Q: What is the starting design, and how does it sit on its target?

A: It is an 89-residue minibinder against acylphosphatase from Pandoraea. Every structure here is modeled, and every verdict on binding is a prediction, not a measurement.

Target: MTTTWQIVVHGLVQGVGYRAACVVEARRLGLVGWVRNRRDGTVEAIAQGEAAQLLALCEWMREGPRGAQVSSCDVDKAWVAESPLKGFEQRASI

Starting binder: MDSFSGLSAEDAFAAVAHLVRRILRRARRRGRRVSDVRRPLRYLRLMFDVLAENGVPPARMERMIRRGGLPREIRREARRLARRYARRR

The two are predicted to dock like this:
Amino acid sequence: MTTTWQIVVHGLVQGVGYRAACVVEARRLGLVGWVRNRRDGTVEAIAQGEAAQLLALCEWMREGPRGAQVSSCDVDKAWVAESPLKGFEQRASI
Amino acid sequence: MDSFSGLSAEDAFAAVAHLVRRILRRARRRGRRVSDVRRPLRYLRLMFDVLAENGVPPARMERMIRRGGLPREIRREARRLARRYARRR
């Protein structure tokens, strides 16, 4: 059962290698989607795959890489992406 | 290698139940009270949304709750969540 979730983490999450580490973890879990920085200081991921693997990603994202200090992690269903997602990669910041 | 085809709903729920158990066990080890059930309940709600979208009836969700190894502390709230999907929208 495949679904797409939006995950937004707050805290000291930019400038600490978060996106690169997230890509590695998401790929390890077999998820597709992307991760990006936002101008409000958050990190946003759109991830698609099996719900169990998505939950595992959510739990990893609450901790993040060494150097990150996550204060909150918001998860919800995502809107349908414009195009089919392939692989998992970093996206341009906005 | 993947045996999820006919049983993926129960397997997916079991993975959620395992995660919920881990979260609550970790909170107890840190001396926190079990009032921190909001995150586990959010995960259950997201899972039940997926199950409902894939045609899993509420009665099957309730059986998963009974059989799926959820900690006792969260079962009442999990049943309340599952019953939401029995009501028409």
């Amino acid at each position: 059962m495949t679904t797409t979730w939006q995950i937004v983490v707050h805290g000291l999450v930019q400038g600490v290698g978060y996106r690169a580490a997230c890509v590695v973890e998401a790929r390890r879990l077999g998820l597709v989607g992307w991760v990006r920085n936002r101008r409000d200081g958050t990190v946003e991921a759109i991830a698609q795959g099996e719900a169990a693997q998505l939950l595992a990603l959510c739990e990893w994202m609450r901790e993040g890489p060494r150097g990150a200090q996550v204060s909150s992690c918001d998860v919800d269903k995502a809107w349908v992406a414009e195009s089919p997602l392939k692989g998992f990669e970093q996206r341009a910041s906005i | 290698m993947d045996s999820f085809s006919g049983l993926s709903a129960e397997d997916a729920f079991a993975a959620v139940a395992h995660l919920v158990r881990r979260i609550l066990r970790r909170a107890r080890r840190r001396g926190r009270r079990v009032s921190d059930v909001r995150r586990p309940l959010r995960y259950l709600r997201l899972m039940f949304d997926v199950l409902a979208e894939n045609g899993v009836p509420p009665a099957r969700m309730e059986r998963m709750i009974r059989r799926g190894g959820l900690p006792r502390e969260i079962r009442r709230e999990a049943r309340r969540l599952a019953r939401r999907y029995a009501r028409r929208r």

The binder's first helix lays Val16, Leu19 and Ile23 along the target's Leu55 and Glu59, while Arg26 pairs with target Glu63. Its second helix reaches from target Arg62 across Trp5 and Val75 to Met1 and Lys77. Each step mutates the binder, starting from the best design so far, and is judged against that design.

Q: What does Arg39 to Tyr do, in the second helix?

A: The arginine forms a salt bridge with target Glu59 but lies against the like-charged Arg62. Predicted binding is weaker with tyrosine. It touches target Arg62 and hydrogen-bonds to the Cys73 backbone, but binder Ile23 and Tyr43 lose Glu59. Although binder Arg22 picks up that glutamate, the original arrangement seems to suit it better.

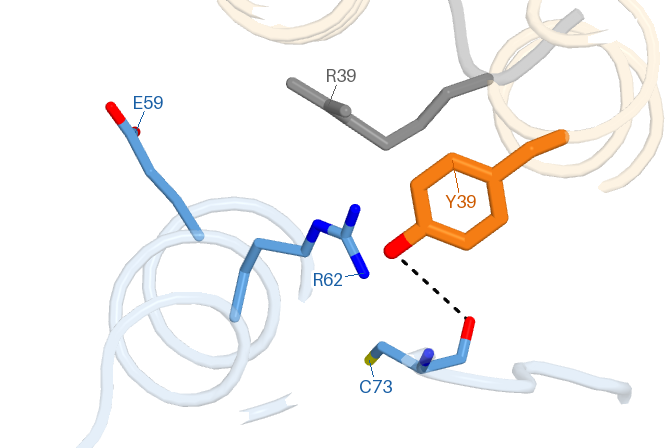
Arg39 to Tyr near target Glu59, Arg62 and Cys73, with the old side chain gray, the new one orange and target residues blue. In every panel, a dashed line is a polar contact in that particular model; the description keeps to bonds found in a majority of the models.

Q: What about Ala12 to Leu, Arg42 to Glu and Leu46 to Ile together?

A: Ala12 grazes target Met1, Arg42 skims the target strand from Cys73 to Val75, and Leu46 rests on target Trp5, Val75 and Asp76. The calculation strongly disfavors the trio and finds no reliable pose. Glutamate near target Asp74 might be repelled, but no mutation is isolated.

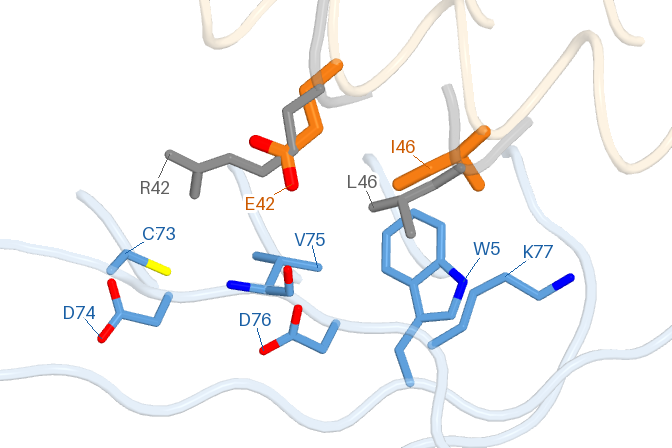
Leu46 to Ile and Arg42 to Glu near target Trp5, Asp74 and Val75.

Q: And Ser8 to Val?

A: This loop serine only brushes target Met1. The predicted loss is large, with no dependable pose. So faint a contact cannot explain that; perhaps branched valine distorts the approach to the first helix.

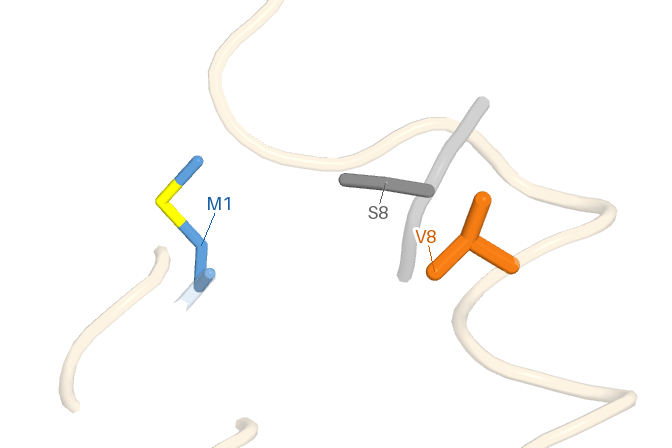
Ser8 to Val beside target Met1.

Q: How does Ala12 to Gln fare?

A: The alanine, in the first helix, hardly reaches target Met1. Glutamine is favored by the calculation and is carried forward. It lies against target Met1 and Glu50 and hydrogen-bonds to the latter. That polar reach probably outweighs the packing lost by binder Tyr43 and Met47.

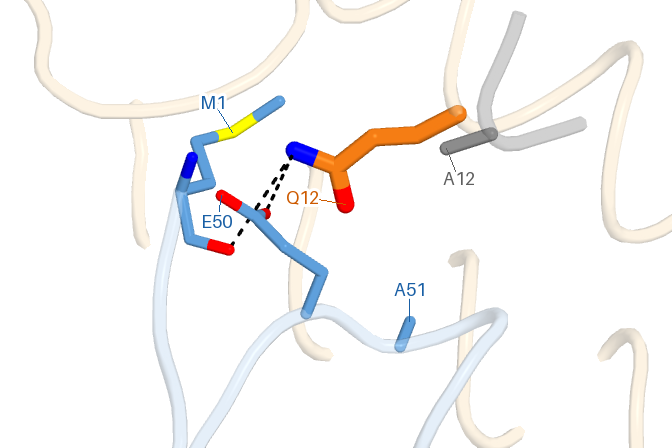
Ala12 to Gln with target Met1, Glu50 and Ala51.

Q: What follows from Ser3 to Asn?

A: This loop serine has no lasting hold on the target. Predicted binding is essentially unchanged, so serine stays. Asparagine makes no lasting contact either.

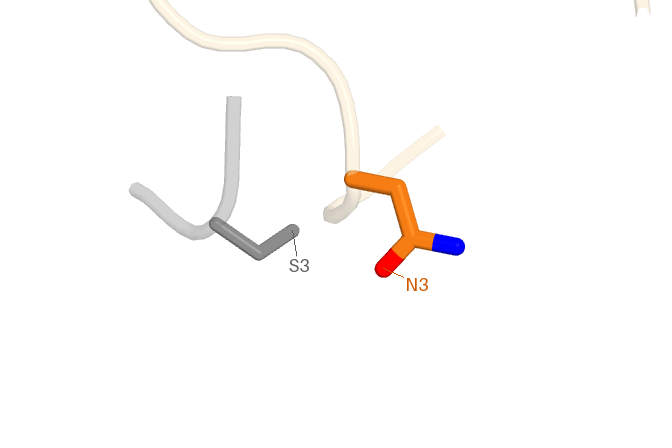
Ser3 to Asn, with the old binder overlaid on the new pose.

Q: And Ser35 to Ala?

A: Ser35, in the loop between the first two helices, is also off the interface. The prediction holds level, and the mutation is not kept. Alanine stays clear of the target, though binder Gln12 adds a hydrogen bond to the target's Ala52 backbone.

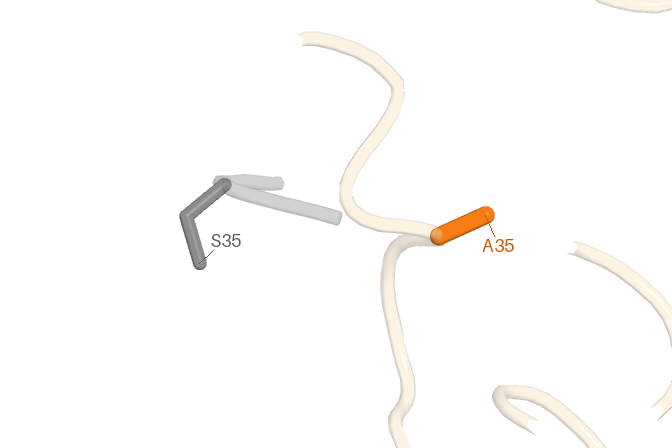
Ser35 to Ala, with the old binder overlaid on the new pose.

Q: What happens with Gln12 to Met?

A: Glutamine touches target Met1 and hydrogen-bonds to Glu50. Predicted binding is far weaker, and no trustworthy pose emerges. Alanine held a pose without that bond, so the trouble may be a bulky, nonpolar side chain beside a charged group.

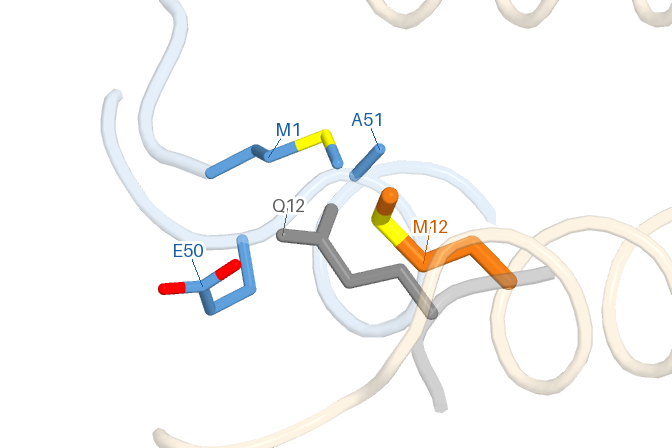
Gln12 to Met with target Met1, Glu50 and Ala51.

Q: What of Arg39 to Leu, Arg42 to Gln and Leu46 to Lys?

A: Arg39 pairs with target Glu59, Arg42 grazes target Val75, and Leu46 covers target Trp5 and Val75. Together they bring a large predicted loss and no convincing pose. Removing a salt bridge and putting charge on a hydrophobic patch could both contribute.

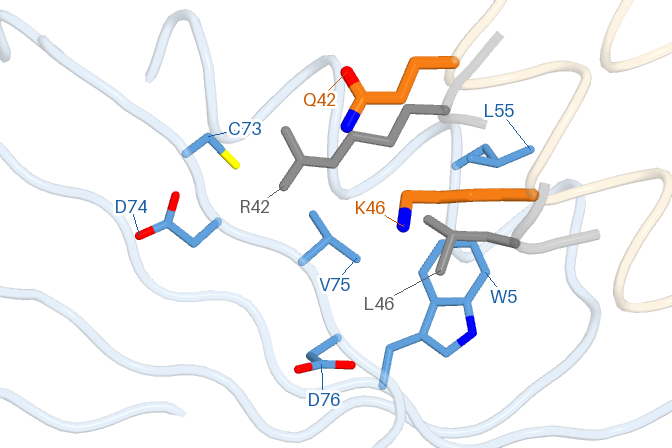
Leu46 to Lys and Arg42 to Gln near target Trp5, Leu55 and Val75.

Q: And Arg39 to Gln alone?

A: Arginine sits between the target's attracting Glu59 and repelling Arg62. The calculation disfavors glutamine. It still touches Arg62 but loses the salt bridge, even as binder Arg26 reaches Glu59. As with tyrosine, the attraction appears to matter more than relief from repulsion.

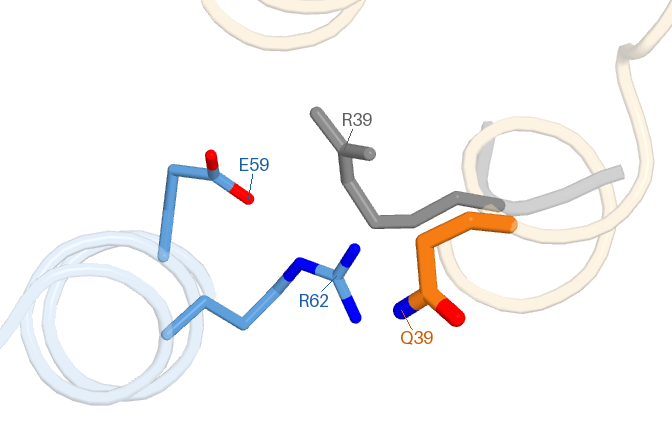
Arg39 to Gln with target Glu59 and Arg62.

Q: What does the binder's Met1 to Pro do?

A: This terminal methionine has no stable target contact. There is a predicted gain, and proline joins the best design so far. It makes no stable contact either, but binder Leu46 now meets target Leu55, and binder Val50 meets target Ala51. Any benefit is presumably indirect.

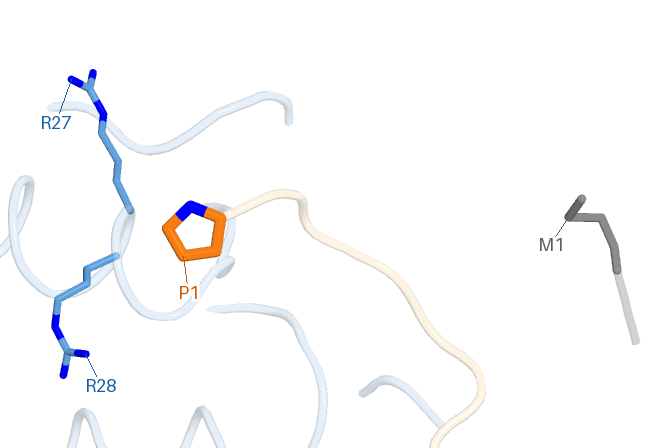
Binder Met1 to Pro near target Arg27 and Arg28, with the old binder overlaid on the new pose.

Q: How about Phe4 to Tyr?

A: Phe4, in the opening loop, does not engage the target consistently. Predicted binding weakens. Tyrosine does not engage it either, so the contacts leave this unexplained.

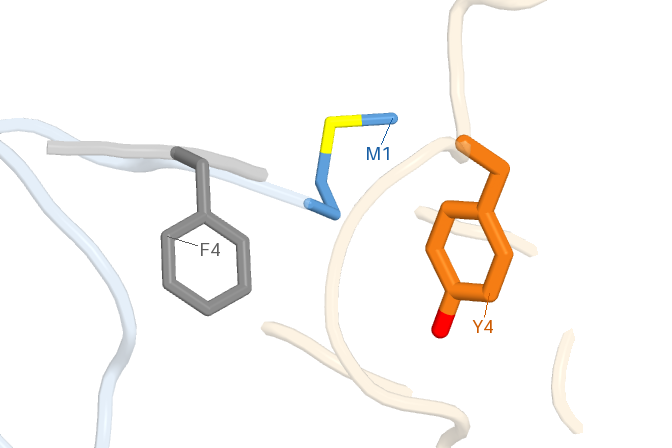
Phe4 to Tyr near target Met1, with the old binder overlaid on the new pose.

Q: And Tyr43 to Arg?

A: This second-helix tyrosine lies on target Leu55 and Glu59 and hydrogen-bonds to the glutamate. Arginine is heavily disfavored by the calculation, leaving no reliable pose. It probably cannot replace the ring's packing, and it brings more positive charge near target Arg62.

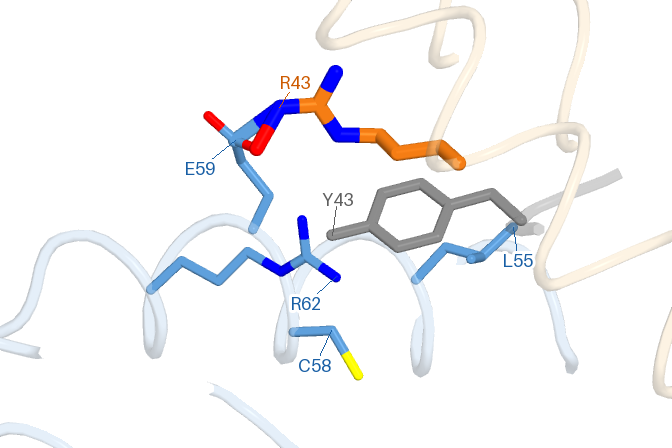
Tyr43 to Arg with target Leu55, Cys58, Glu59 and Arg62.

Q: What if Ser3 to Asn and Phe4 to Tyr come with Gly68 to Ala?

A: Neither the loop pair nor Gly68, in the third helix, holds the target. The predicted loss is large. The replacements stay off the interface, while binder Leu7, Leu46 and Val50 lose target Glu50, Leu55 and Ala51, respectively. Tyr4, unfavorable alone, may account for part of this.

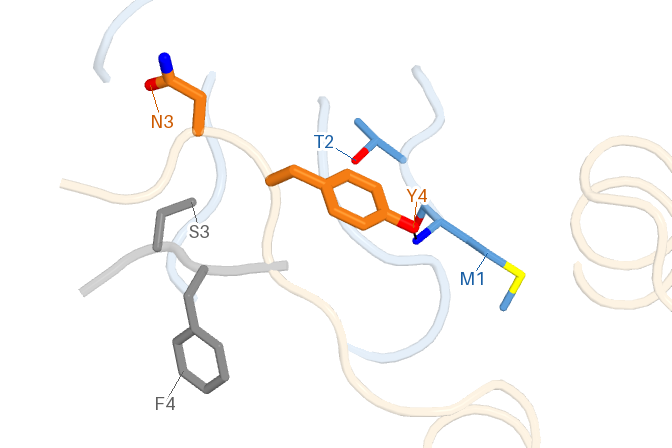
Phe4 to Tyr and Ser3 to Asn near target Met1 and Thr2, with the old binder overlaid on the new pose.

Q: What comes of Asp2 to Pro?

A: This loop aspartate has no persistent target partner. The calculation is indifferent, so aspartate remains. Proline finds no partner either.

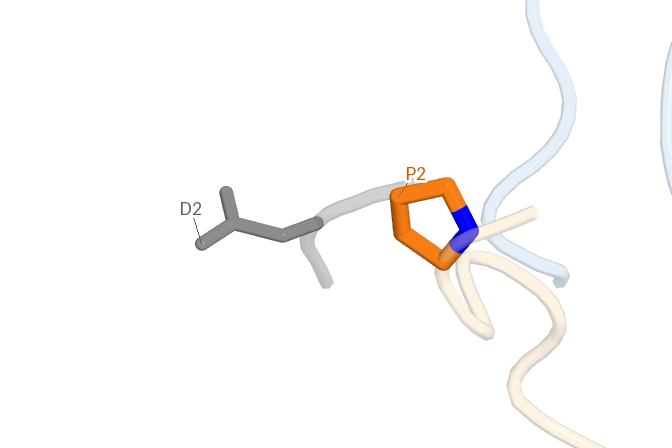
Asp2 to Pro, with the old binder overlaid on the new pose.

Q: And Ser3 to Thr, Arg26 to Asn and Leu51 to Ile?

A: Ser3 is off the interface, Arg26 pairs with target Glu63, and Leu51 leans on target Met1. Predicted binding is much weaker. Thr3 and Asn26 hold nothing on the target, and Ile51 only brushes Met1. The missing salt bridge and looser packing are plausible causes, but cannot be separated.

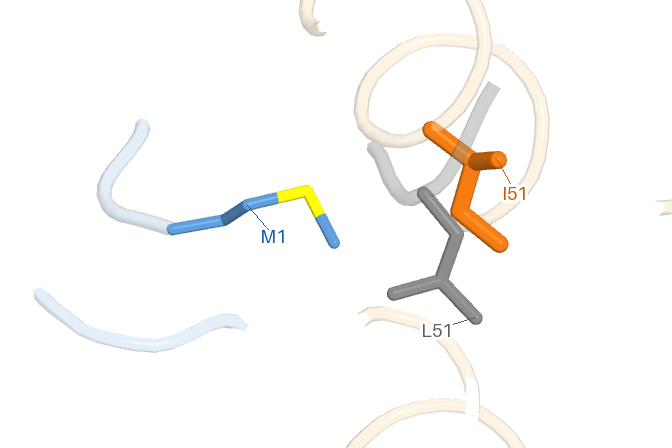
Leu51 to Ile beside target Met1.

Q: What about Ile23 to Asn?

A: This first-helix isoleucine rests against target Glu59. A large predicted loss follows, with no credible pose. Asparagine is polar and a poor helix former, so it may undermine both the packing and the helix.

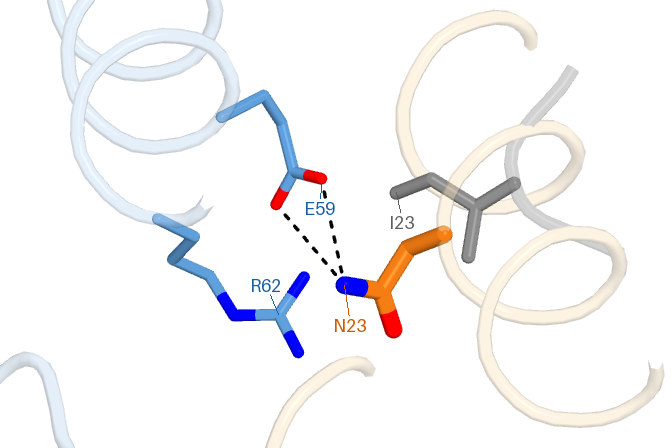
Ile23 to Asn with target Glu59 and Arg62.

Q: How do Ser3 to Asn, Asp11 to Glu and Gln12 to Asn fare?

A: Of these, only Gln12 holds the target, through its hydrogen bond to Glu50. The calculation strongly disfavors the set. Yet Asn12 keeps that bond and adds one to the target's Ala52 backbone, while the other two stay clear. The contacts do not account for the result.

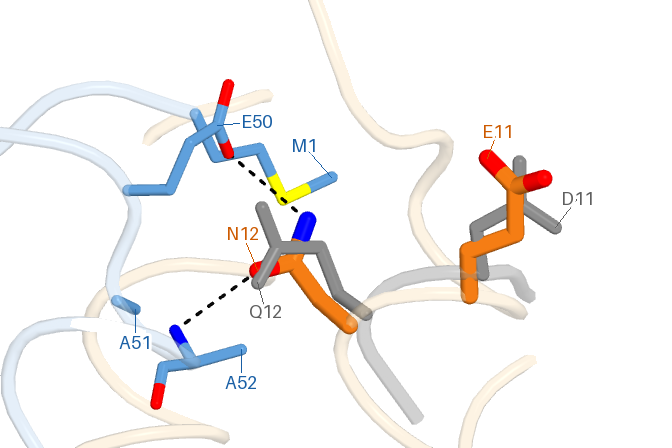
Gln12 to Asn and Asp11 to Glu near target Met1, Glu50, Ala51 and Ala52.

Q: And His18 to Glu, Ile23 to Val and Met47 to Phe?

A: His18 is off the interface, Ile23 rests on target Glu59, and Met47 just skims target Ala51 and Leu55. Predicted binding is stronger, and all three are kept. Phe47 settles onto Ala51 and Leu55, Val23 still touches Glu59, and Glu18 stays clear. Binder Arg26 and Arg30 gain salt bridges to target Glu59 and Glu63, respectively. Fuller packing and charge pairing may both help, though no single mutation can be credited.

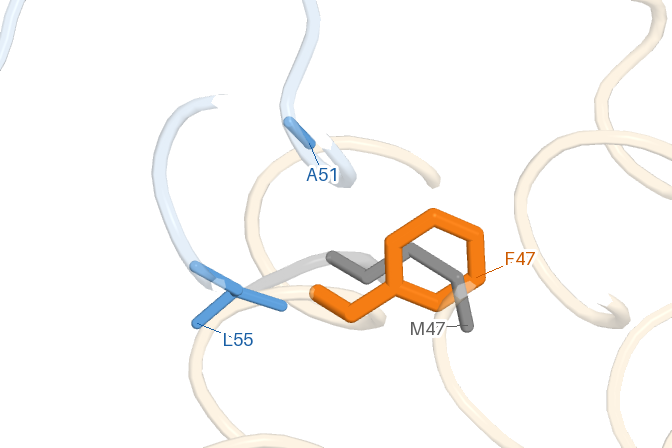
Met47 to Phe with target Ala51 and Leu55.

Q: Which design is best overall?

A: The one carrying Pro1, Gln12, Glu18, Val23 and Phe47. Its predicted binding is far stronger than the starting design's, and its interface is modeled with confidence.

Final binder: PDSFSGLSAEDQFAAVAELVRRVLRRARRRGRRVSDVRRPLRYLRLFFDVLAENGVPPARMERMIRRGGLPREIRREARRLARRYARRR

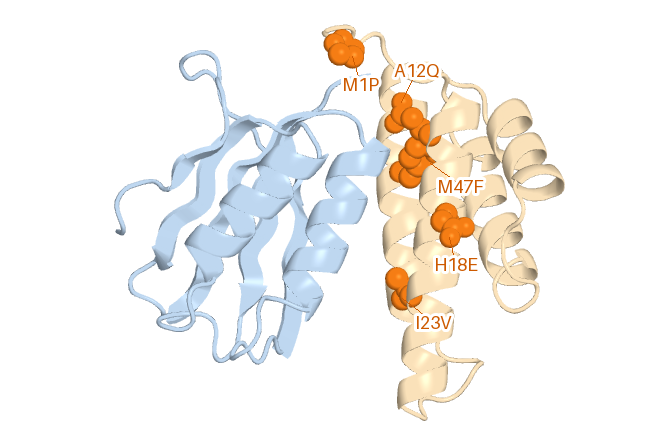
The final complex, with the target pale blue, the binder pale orange and the changed side chains as orange spheres.

Q: What does this target want from a binder?

A: The predictions favor a hydrophobic center with polar edges. Binder Val16, Leu19, Tyr43, Leu46, Phe47 and Val50 cover the patch around target Trp5, Ala51, Leu55 and Val75, with Tyr43 also hydrogen-bonding to Glu59. Binder position 23 suits a nonpolar side chain, and position 12 a glutamine reaching target Glu50. Binder Arg26, Arg30 and Arg39 supply positive charge for target Glu59 and Glu63, while binder Glu53 pairs with target Lys77.

The predictions argue against neutralizing binder position 39, or placing arginine at 43, asparagine at 23, methionine at 12 or valine at 8. They also caution against treating the binder's opening loop as free to vary, since it can shift predicted binding without a lasting target contact.